Biochemist: A tryptophan stands out on one strand of this site. Whose is it?

Structural biologist: It belongs to the target, the molybdopterin synthase catalytic subunit of an Acidobacteriota bacterium. All structures and outcomes here are computed, with no experiment behind them.

Biochemist: The target sequence: MPTQELARALKTPGDGALVVFEGIVRNHSGGRRTLYLDYQAYESMAVRKMREVGDWVREHYPIAAIGMIHRLGRLEIGETSVAILVTSAHRHAALEACHEAINRLKRLVPIWKKEYFEDGGVWAEGSTLGEEAKGFAAEPGRKFEAEIAGRAGIRELTD

The starting antibody Fv: VH: EVQLVQSGGGLVQPGRSLRLSCTASGFTNNAGINSWVRQAPGKGLEWVGFIFDKAHGGTTEYAASVKGRFTISRDDSKSIAYLQMNSLKTEDTAVYYCTRIIGHSVYWGQGTLVTVSS VL: DVVMTQSPLSLPVTPGEPASISCRSSQSLSYGNDRNFLDWYLQKPGQSPQLLIYLASNRASGVPDRFSGSGSGTDFTLKISRVEAEDVGVYYCMQQNPDGPPTFGPGTKVDIK

Here is the predicted structure of the unmutated complex.
Amino acid sequence: MPTQELARALKTPGDGALVVFEGIVRNHSGGRRTLYLDYQAYESMAVRKMREVGDWVREHYPIAAIGMIHRLGRLEIGETSVAILVTSAHRHAALEACHEAINRLKRLVPIWKKEYFEDGGVWAEGSTLGEEAKGFAAEPGRKFEAEIAGRAGIRELTD
Amino acid sequence: EVQLVQSGGGLVQPGRSLRLSCTASGFTNNAGINSWVRQAPGKGLEWVGFIFDKAHGGTTEYAASVKGRFTISRDDSKSIAYLQMNSLKTEDTAVYYCTRIIGHSVYWGQGTLVTVSS
Amino acid sequence: DVVMTQSPLSLPVTPGEPASISCRSSQSLSYGNDRNFLDWYLQKPGQSPQLLIYLASNRASGVPDRFSGSGSGTDFTLKISRVEAEDVGVYYCMQQNPDGPPTFGPGTKVDIK
Repeated sequence: MPTQELARALKTPGDGALVVFEGIVRNHSGGRRTLYLDYQAYESMAVRKMREVGDWVREHYPIAAIGMIHRLGRLEIGETSVAILVTSAHRHAALEACHEAINRLKRLVPIWKKEYFEDGGVWAEGSTLGEEAKGFAAEPGRKFEAEIAGRAGIRELTD
Repeated sequence: EVQLVQSGGGLVQPGRSLRLSCTASGFTNNAGINSWVRQAPGKGLEWVGFIFDKAHGGTTEYAASVKGRFTISRDDSKSIAYLQMNSLKTEDTAVYYCTRIIGHSVYWGQGTLVTVSS
Repeated sequence: DVVMTQSPLSLPVTPGEPASISCRSSQSLSYGNDRNFLDWYLQKPGQSPQLLIYLASNRASGVPDRFSGSGSGTDFTLKISRVEAEDVGVYYCMQQNPDGPPTFGPGTKVDIK
């Protein structure tokens, strides 16, 4: 996850807060031991929906910038699947915006997870607010899929 | 075996309505986007619209040529997706395919012919 | 909407020989360095379309390795290294630009000579 690089790209001298959320692969889901996850996406639509989430959050919260990165492919226990970064003058707006962003990302963006348990892989039906389960796509060998990133507000800061 | 089985269709006059059904079987759950694609006789493929799975908001999107006239819905308790076609025009004559999209996998139904003619 | 074109529109082939189909888009389909939002479908006679290639160069599950896709930006190619009789049908490219609806090319009909 290139979170430090993205944080440097988002921050400006006017910012007094940076919030970083990371979704992390857990070793259990629904009472079953998770071996690994496989995230897949309808990638073009996921890009569009992540942009829409970022735009909506920036429009409704007094923040400076928001960036979102989601990994695809196979992820192991303890790996980061998603990162959301929000910059703002003050912490309250950044925290609230980040919370809303992750909830909207999970609800609106077509990224599916296949959970591999001891007896095979199962597509998760998805999650509502506060769900703990997440998913990834399996890749051959050592590869991870390229991340899908929505960067609403970044263009307004780079000038 | 994973499959999508379509029903509905037939010959109707312009201005009338039809509802197409797409029944999923062999899927472990209701994850994925349902879409509709049509093919006019002797012509190529045209996207009609999407409906997202409940996990992703259940929202719909439509091609400009059908927006306001067609409605896509799904009933996850029955594993059925629907295409309600209202105010049909002769230009809507086509074979209609339903699909299910999950990640990089796309499943197709067998197609259903709709003929709009006076 | 993104306009897709294909060349040739009709391609008579001899089994055992290679075949190549070109697809062009009116806008770039590149996103980032390595994602091109272009898929290839085959519709065999009397059948529904089936996905062959996704994201320009990835073979879909179960697709023989004689099929390959390449290209970037606005120019894409589907190749069949050694055509077989079962490869007859109409080949469509489809774009999935994030900023608009999916659109298909006009199709390339592949037939045995």

How do they meet?

Structural biologist: Numbering runs sequentially along each chain, with HC and LC marking the antibody's heavy and light chains. HC covers that tryptophan, target W112, and nearby W123, while LC lies along the target helix bearing E43, S44 and V47. Each round modifies the best design so far, the template.

Biochemist: What does LC P101S do in CDR-L3?

Structural biologist: It is predicted to be tolerated, with no real gain, so the template stays. Neither proline nor serine makes steady contact with the target.

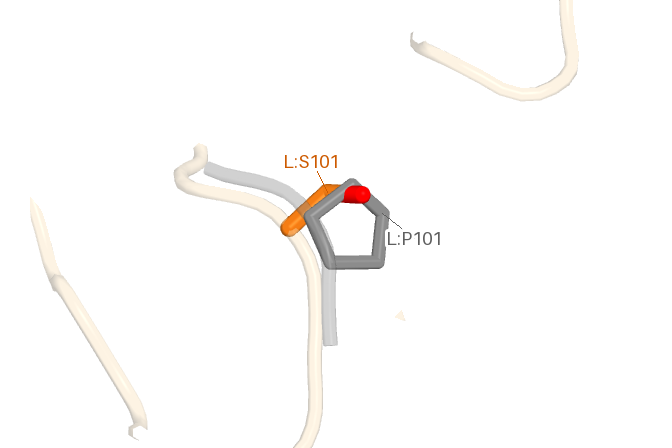
LC P101S, with no target residue in range; close-ups show old side chains gray, new ones orange and target residues blue. The close-ups each come from a single predicted structure, whose polar contacts are dashed; the discussion ignores those that don't recur across predictions.

Biochemist: And LC Q96H, in the same loop?

Structural biologist: Predicted binding is stronger, making this the template. Like glutamine, histidine packs against target Y42 and S44 and hydrogen-bonds to S44, so local contacts don't explain the gain. Elsewhere, HC V2 and F27 reach target E132, while HC N29 releases target W123 and E125.

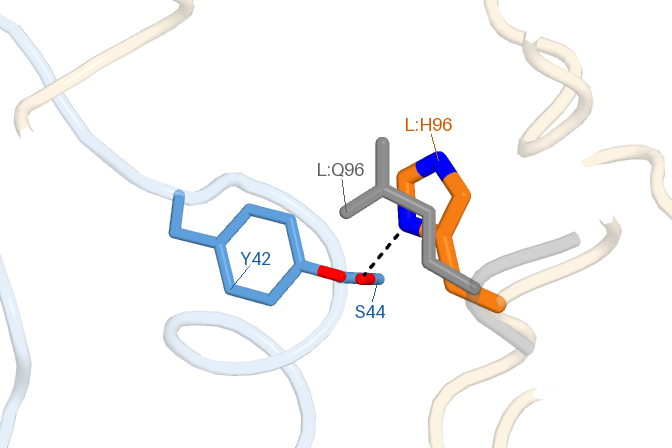
LC Q96H beside target Y42 and S44.

Biochemist: How about HC A55L and S105D with LC P98A?

Structural biologist: The combination is inferior by the score and is dropped. In CDR-H2, leucine only grazes the target, as alanine does. In CDR-H3, aspartate loses serine's hydrogen bond to the target K134 backbone. LC A98 keeps target R48 but gives up proline's packing on S44 and V47. Either loss could matter, but neither is isolated.

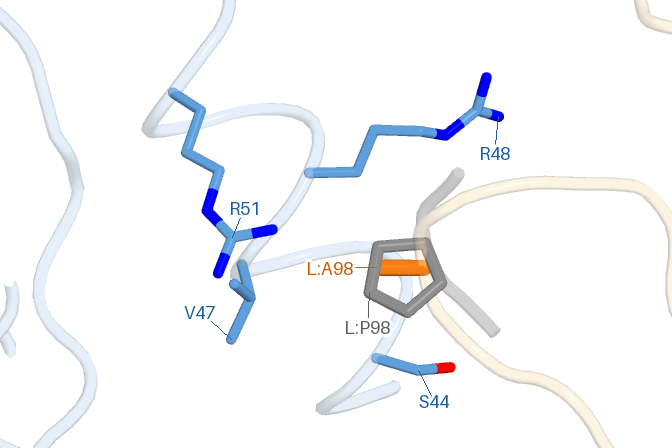
LC P98A with target S44, V47, R48 and R51.

Biochemist: What about LC N33Y in CDR-L1?

Structural biologist: Predicted binding is essentially unchanged, and the template stands. Neither side chain holds a steady target contact, so the ring presumably adds little.

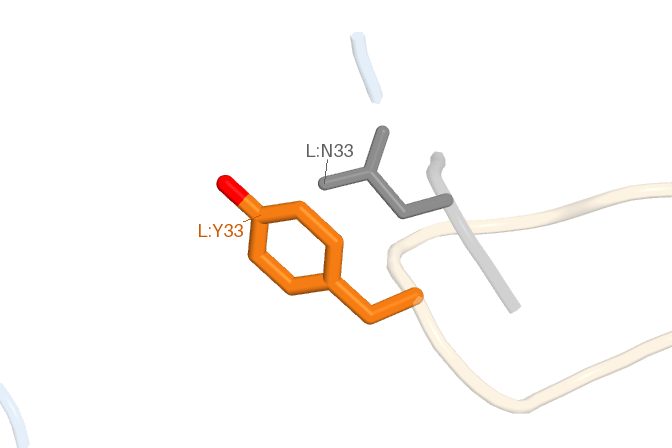
LC N33Y, with no target residue near enough to draw.

Biochemist: What happens with LC H96N?

Structural biologist: It is about level by the score, so histidine stays. Asparagine keeps the hydrogen bonds to target S44 and adds one to Y42 but stops packing on S44, perhaps an even trade.

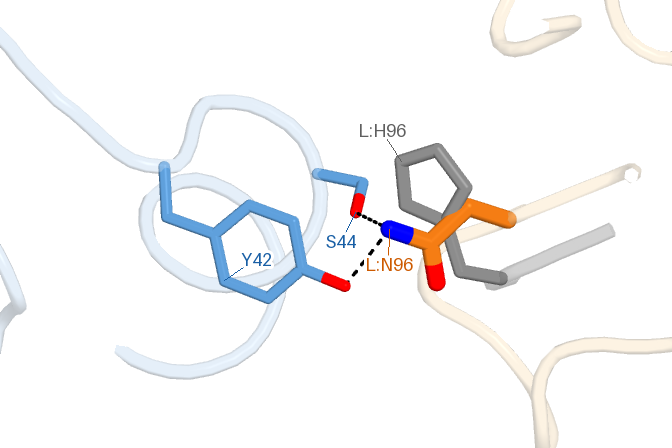
LC H96N next to target Y42 and S44.

Biochemist: And HC F52L in CDR-H2?

Structural biologist: This is predicted to be advantageous and enters the template. Leucine touches the same target residues as phenylalanine: M45, K49 and P110. HC I33 now also reaches target M45, and LC R35 packs on target E43. The smaller hydrophobic side chain may let its neighbors settle closer.

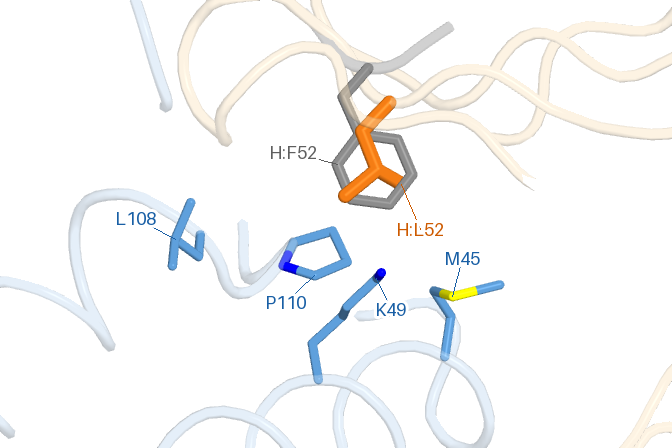
HC F52L among target M45, K49, L108 and P110.

Biochemist: What comes of HC A31L and I102F with LC N33Y?

Structural biologist: The result is superior by the score, and all three carry forward. In CDR-H1, alanine's glancing contact becomes leucine packing on target W112, W123 and E125. In CDR-H3, position 102 trades target L129 and A133 for both tryptophans. HC F27 and T28 lose their target contacts, and LC Y33 still has no steady partner. Covering the broad indole rings plausibly drives the gain, though neither HC mutation is tested alone.

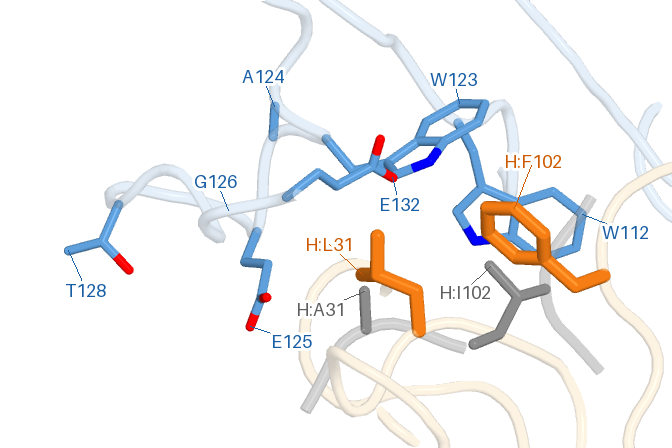
HC I102F and A31L near target W112, W123 and E125.

Biochemist: How does LC H96I fare?

Structural biologist: Predicted binding holds steady, leaving the template as it is. Isoleucine cannot make histidine's side-chain hydrogen bonds to target Y42 and S44, but packs on both and keeps its backbone bond to S44. Those side-chain bonds seem dispensable.

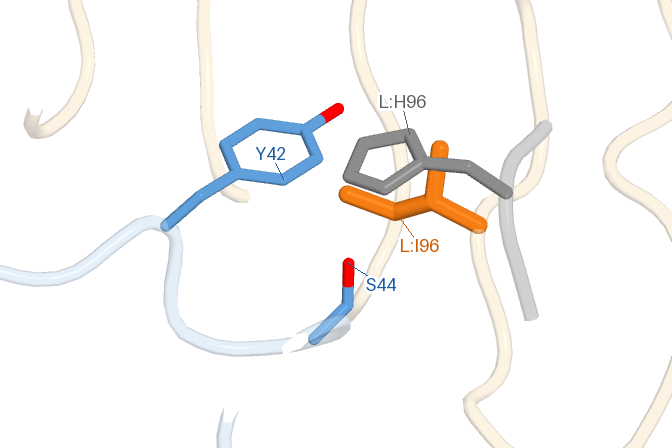
LC H96I against target Y42 and S44.

Biochemist: And LC H96S?

Structural biologist: Serine is predicted to be tolerated, without displacing the template. Of histidine's contacts, only a hydrogen bond to target S44 survives, while HC H104 gains one to target E43. Bulk appears optional here too.

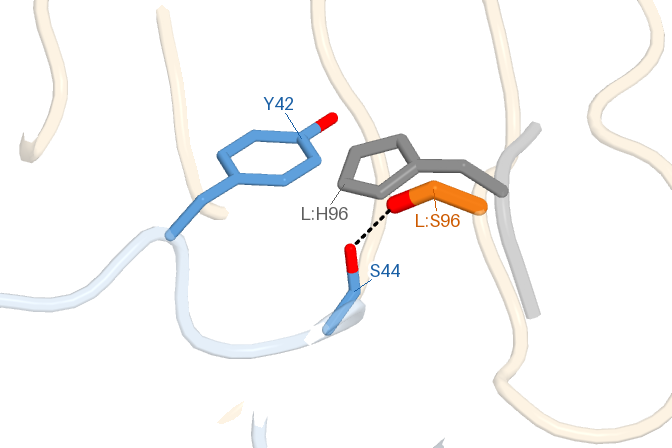
LC H96S alongside target Y42 and S44.

Biochemist: What does HC G57Y do in CDR-H2?

Structural biologist: The score hardly moves, so glycine remains. Tyrosine packs on target R107 in place of glycine's backbone hydrogen bond to it, and HC L52 slips off target M45 and K49. New packing may just offset the losses.

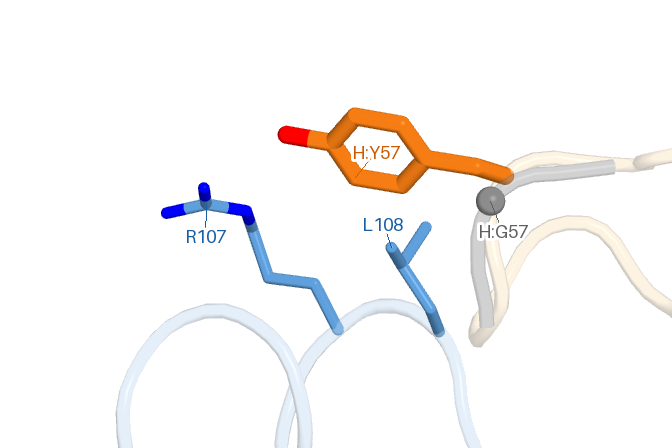
HC G57Y by target R107 and L108.

Biochemist: What about HC L52P and I101K with LC R35N?

Structural biologist: Predicted binding is far weaker, and the set is discarded. Proline keeps target M45 but loses K49 and P110, and HC G57 loses its backbone bond to target R107. In CDR-H3, lysine still packs on target Y42 but brings a charge where isoleucine is nonpolar. In CDR-L1, asparagine forfeits arginine's salt bridge to target E43. Proline may distort CDR-H2, though the blame cannot be divided.

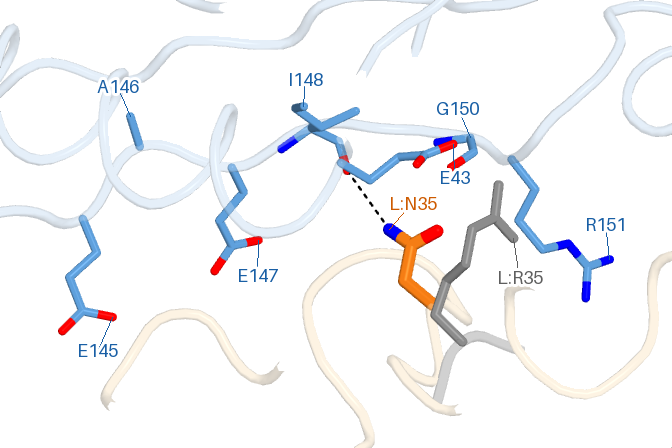
LC R35N with target E43 and the stretch around E147.

Biochemist: And LC F37M in CDR-L1?

Structural biologist: It makes no clear difference to predicted binding and is not adopted. Methionine packs on target E43 and S44 just as phenylalanine does, suggesting that a ring is unnecessary.

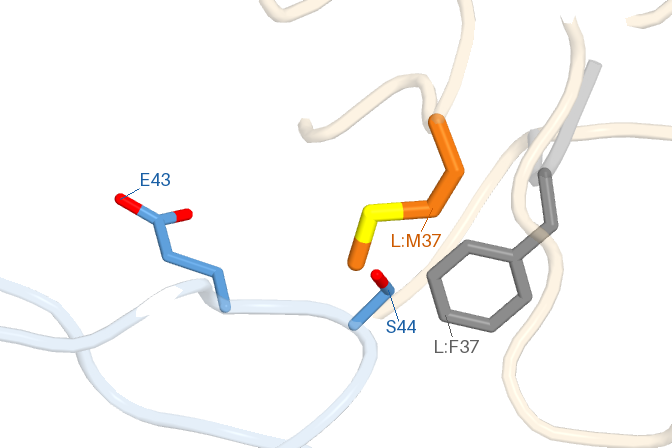
LC F37M facing target E43 and S44.

Biochemist: How do HC F50L, LC Y31T and LC R35I do together?

Structural biologist: They are predicted to be tolerated, and the template is unchanged. In CDR-H2, leucine keeps target M45 but loses K49. In CDR-L1, threonine drops tyrosine's packing on target V47 and its bond to the target A149 backbone, and isoleucine merely brushes target E43. HC H104 gains a hydrogen bond to that glutamate. The salt bridge thus looks expendable, at least in this combination.

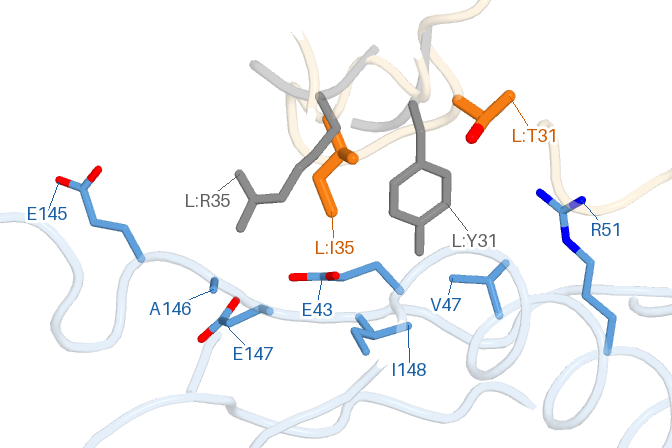
LC Y31T and R35I near target E43, V47 and R51.

Biochemist: What about reverting with LC H96Q?

Structural biologist: The reversion is predicted to be damaging, so histidine is kept. Glutamine retains packing on target Y42 and S44 and a side-chain bond to S44, but loses the Y42 hydrogen bond and the backbone bond to S44. Serine lacks both without penalty, so these losses don't explain the result.

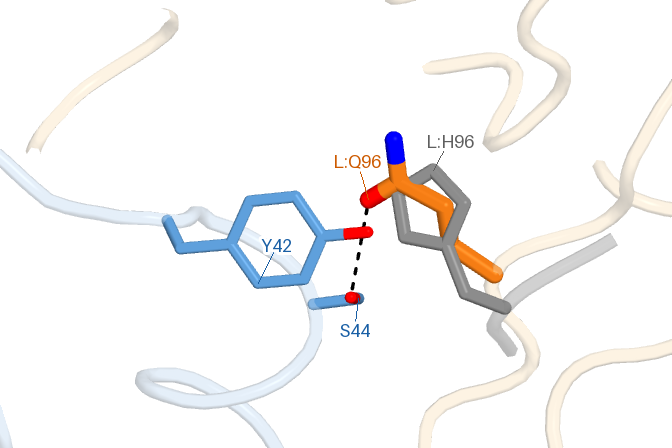
LC H96Q at target Y42 and S44.

Biochemist: Which design is best overall?

Structural biologist: The one carrying HC A31L, F52L and I102F with LC N33Y and Q96H. It is far superior to the start by the score, with a confidently predicted interface.

Its sequence: VH: EVQLVQSGGGLVQPGRSLRLSCTASGFTNNLGINSWVRQAPGKGLEWVGFILDKAHGGTTEYAASVKGRFTISRDDSKSIAYLQMNSLKTEDTAVYYCTRIFGHSVYWGQGTLVTVSS VL: DVVMTQSPLSLPVTPGEPASISCRSSQSLSYGYDRNFLDWYLQKPGQSPQLLIYLASNRASGVPDRFSGSGSGTDFTLKISRVEAEDVGVYYCMQHNPDGPPTFGPGTKVDIK

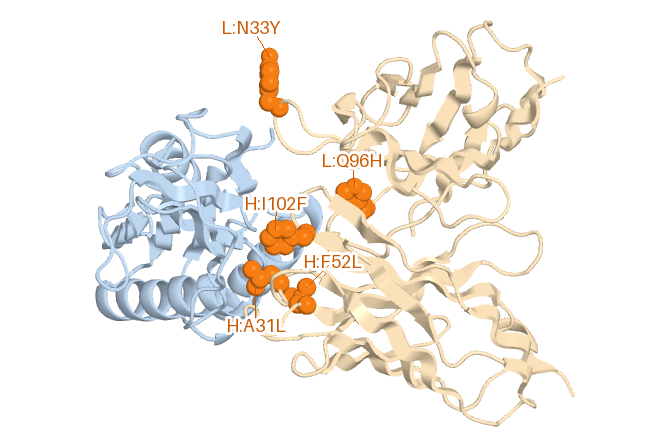
The final complex, target pale blue and binder pale orange, with side chains that differ from the start as orange spheres.

Biochemist: So what does this target want?

Structural biologist: The predictions favor hydrophobic cover on target W112 and W123, supplied jointly by HC L31 and F102, and leucine over phenylalanine at HC 52, against target M45, K49 and P110. Beside target Y42 and S44, LC 96 accepts histidine, asparagine, isoleucine or serine, but glutamine is best avoided. LC 37 takes phenylalanine or methionine.

HC D53 and H56, near target W112, and HC E61, paired with target R48 and K49, contribute polar contacts but are never varied. Keeping HC L52, HC I101 and LC P98 is prudent, since proline, lysine and alanine there, respectively, appear in combinations with weaker predicted binding. Substitutions at LC 33 and 101, which lack steady target contact, bring no predicted gain on their own.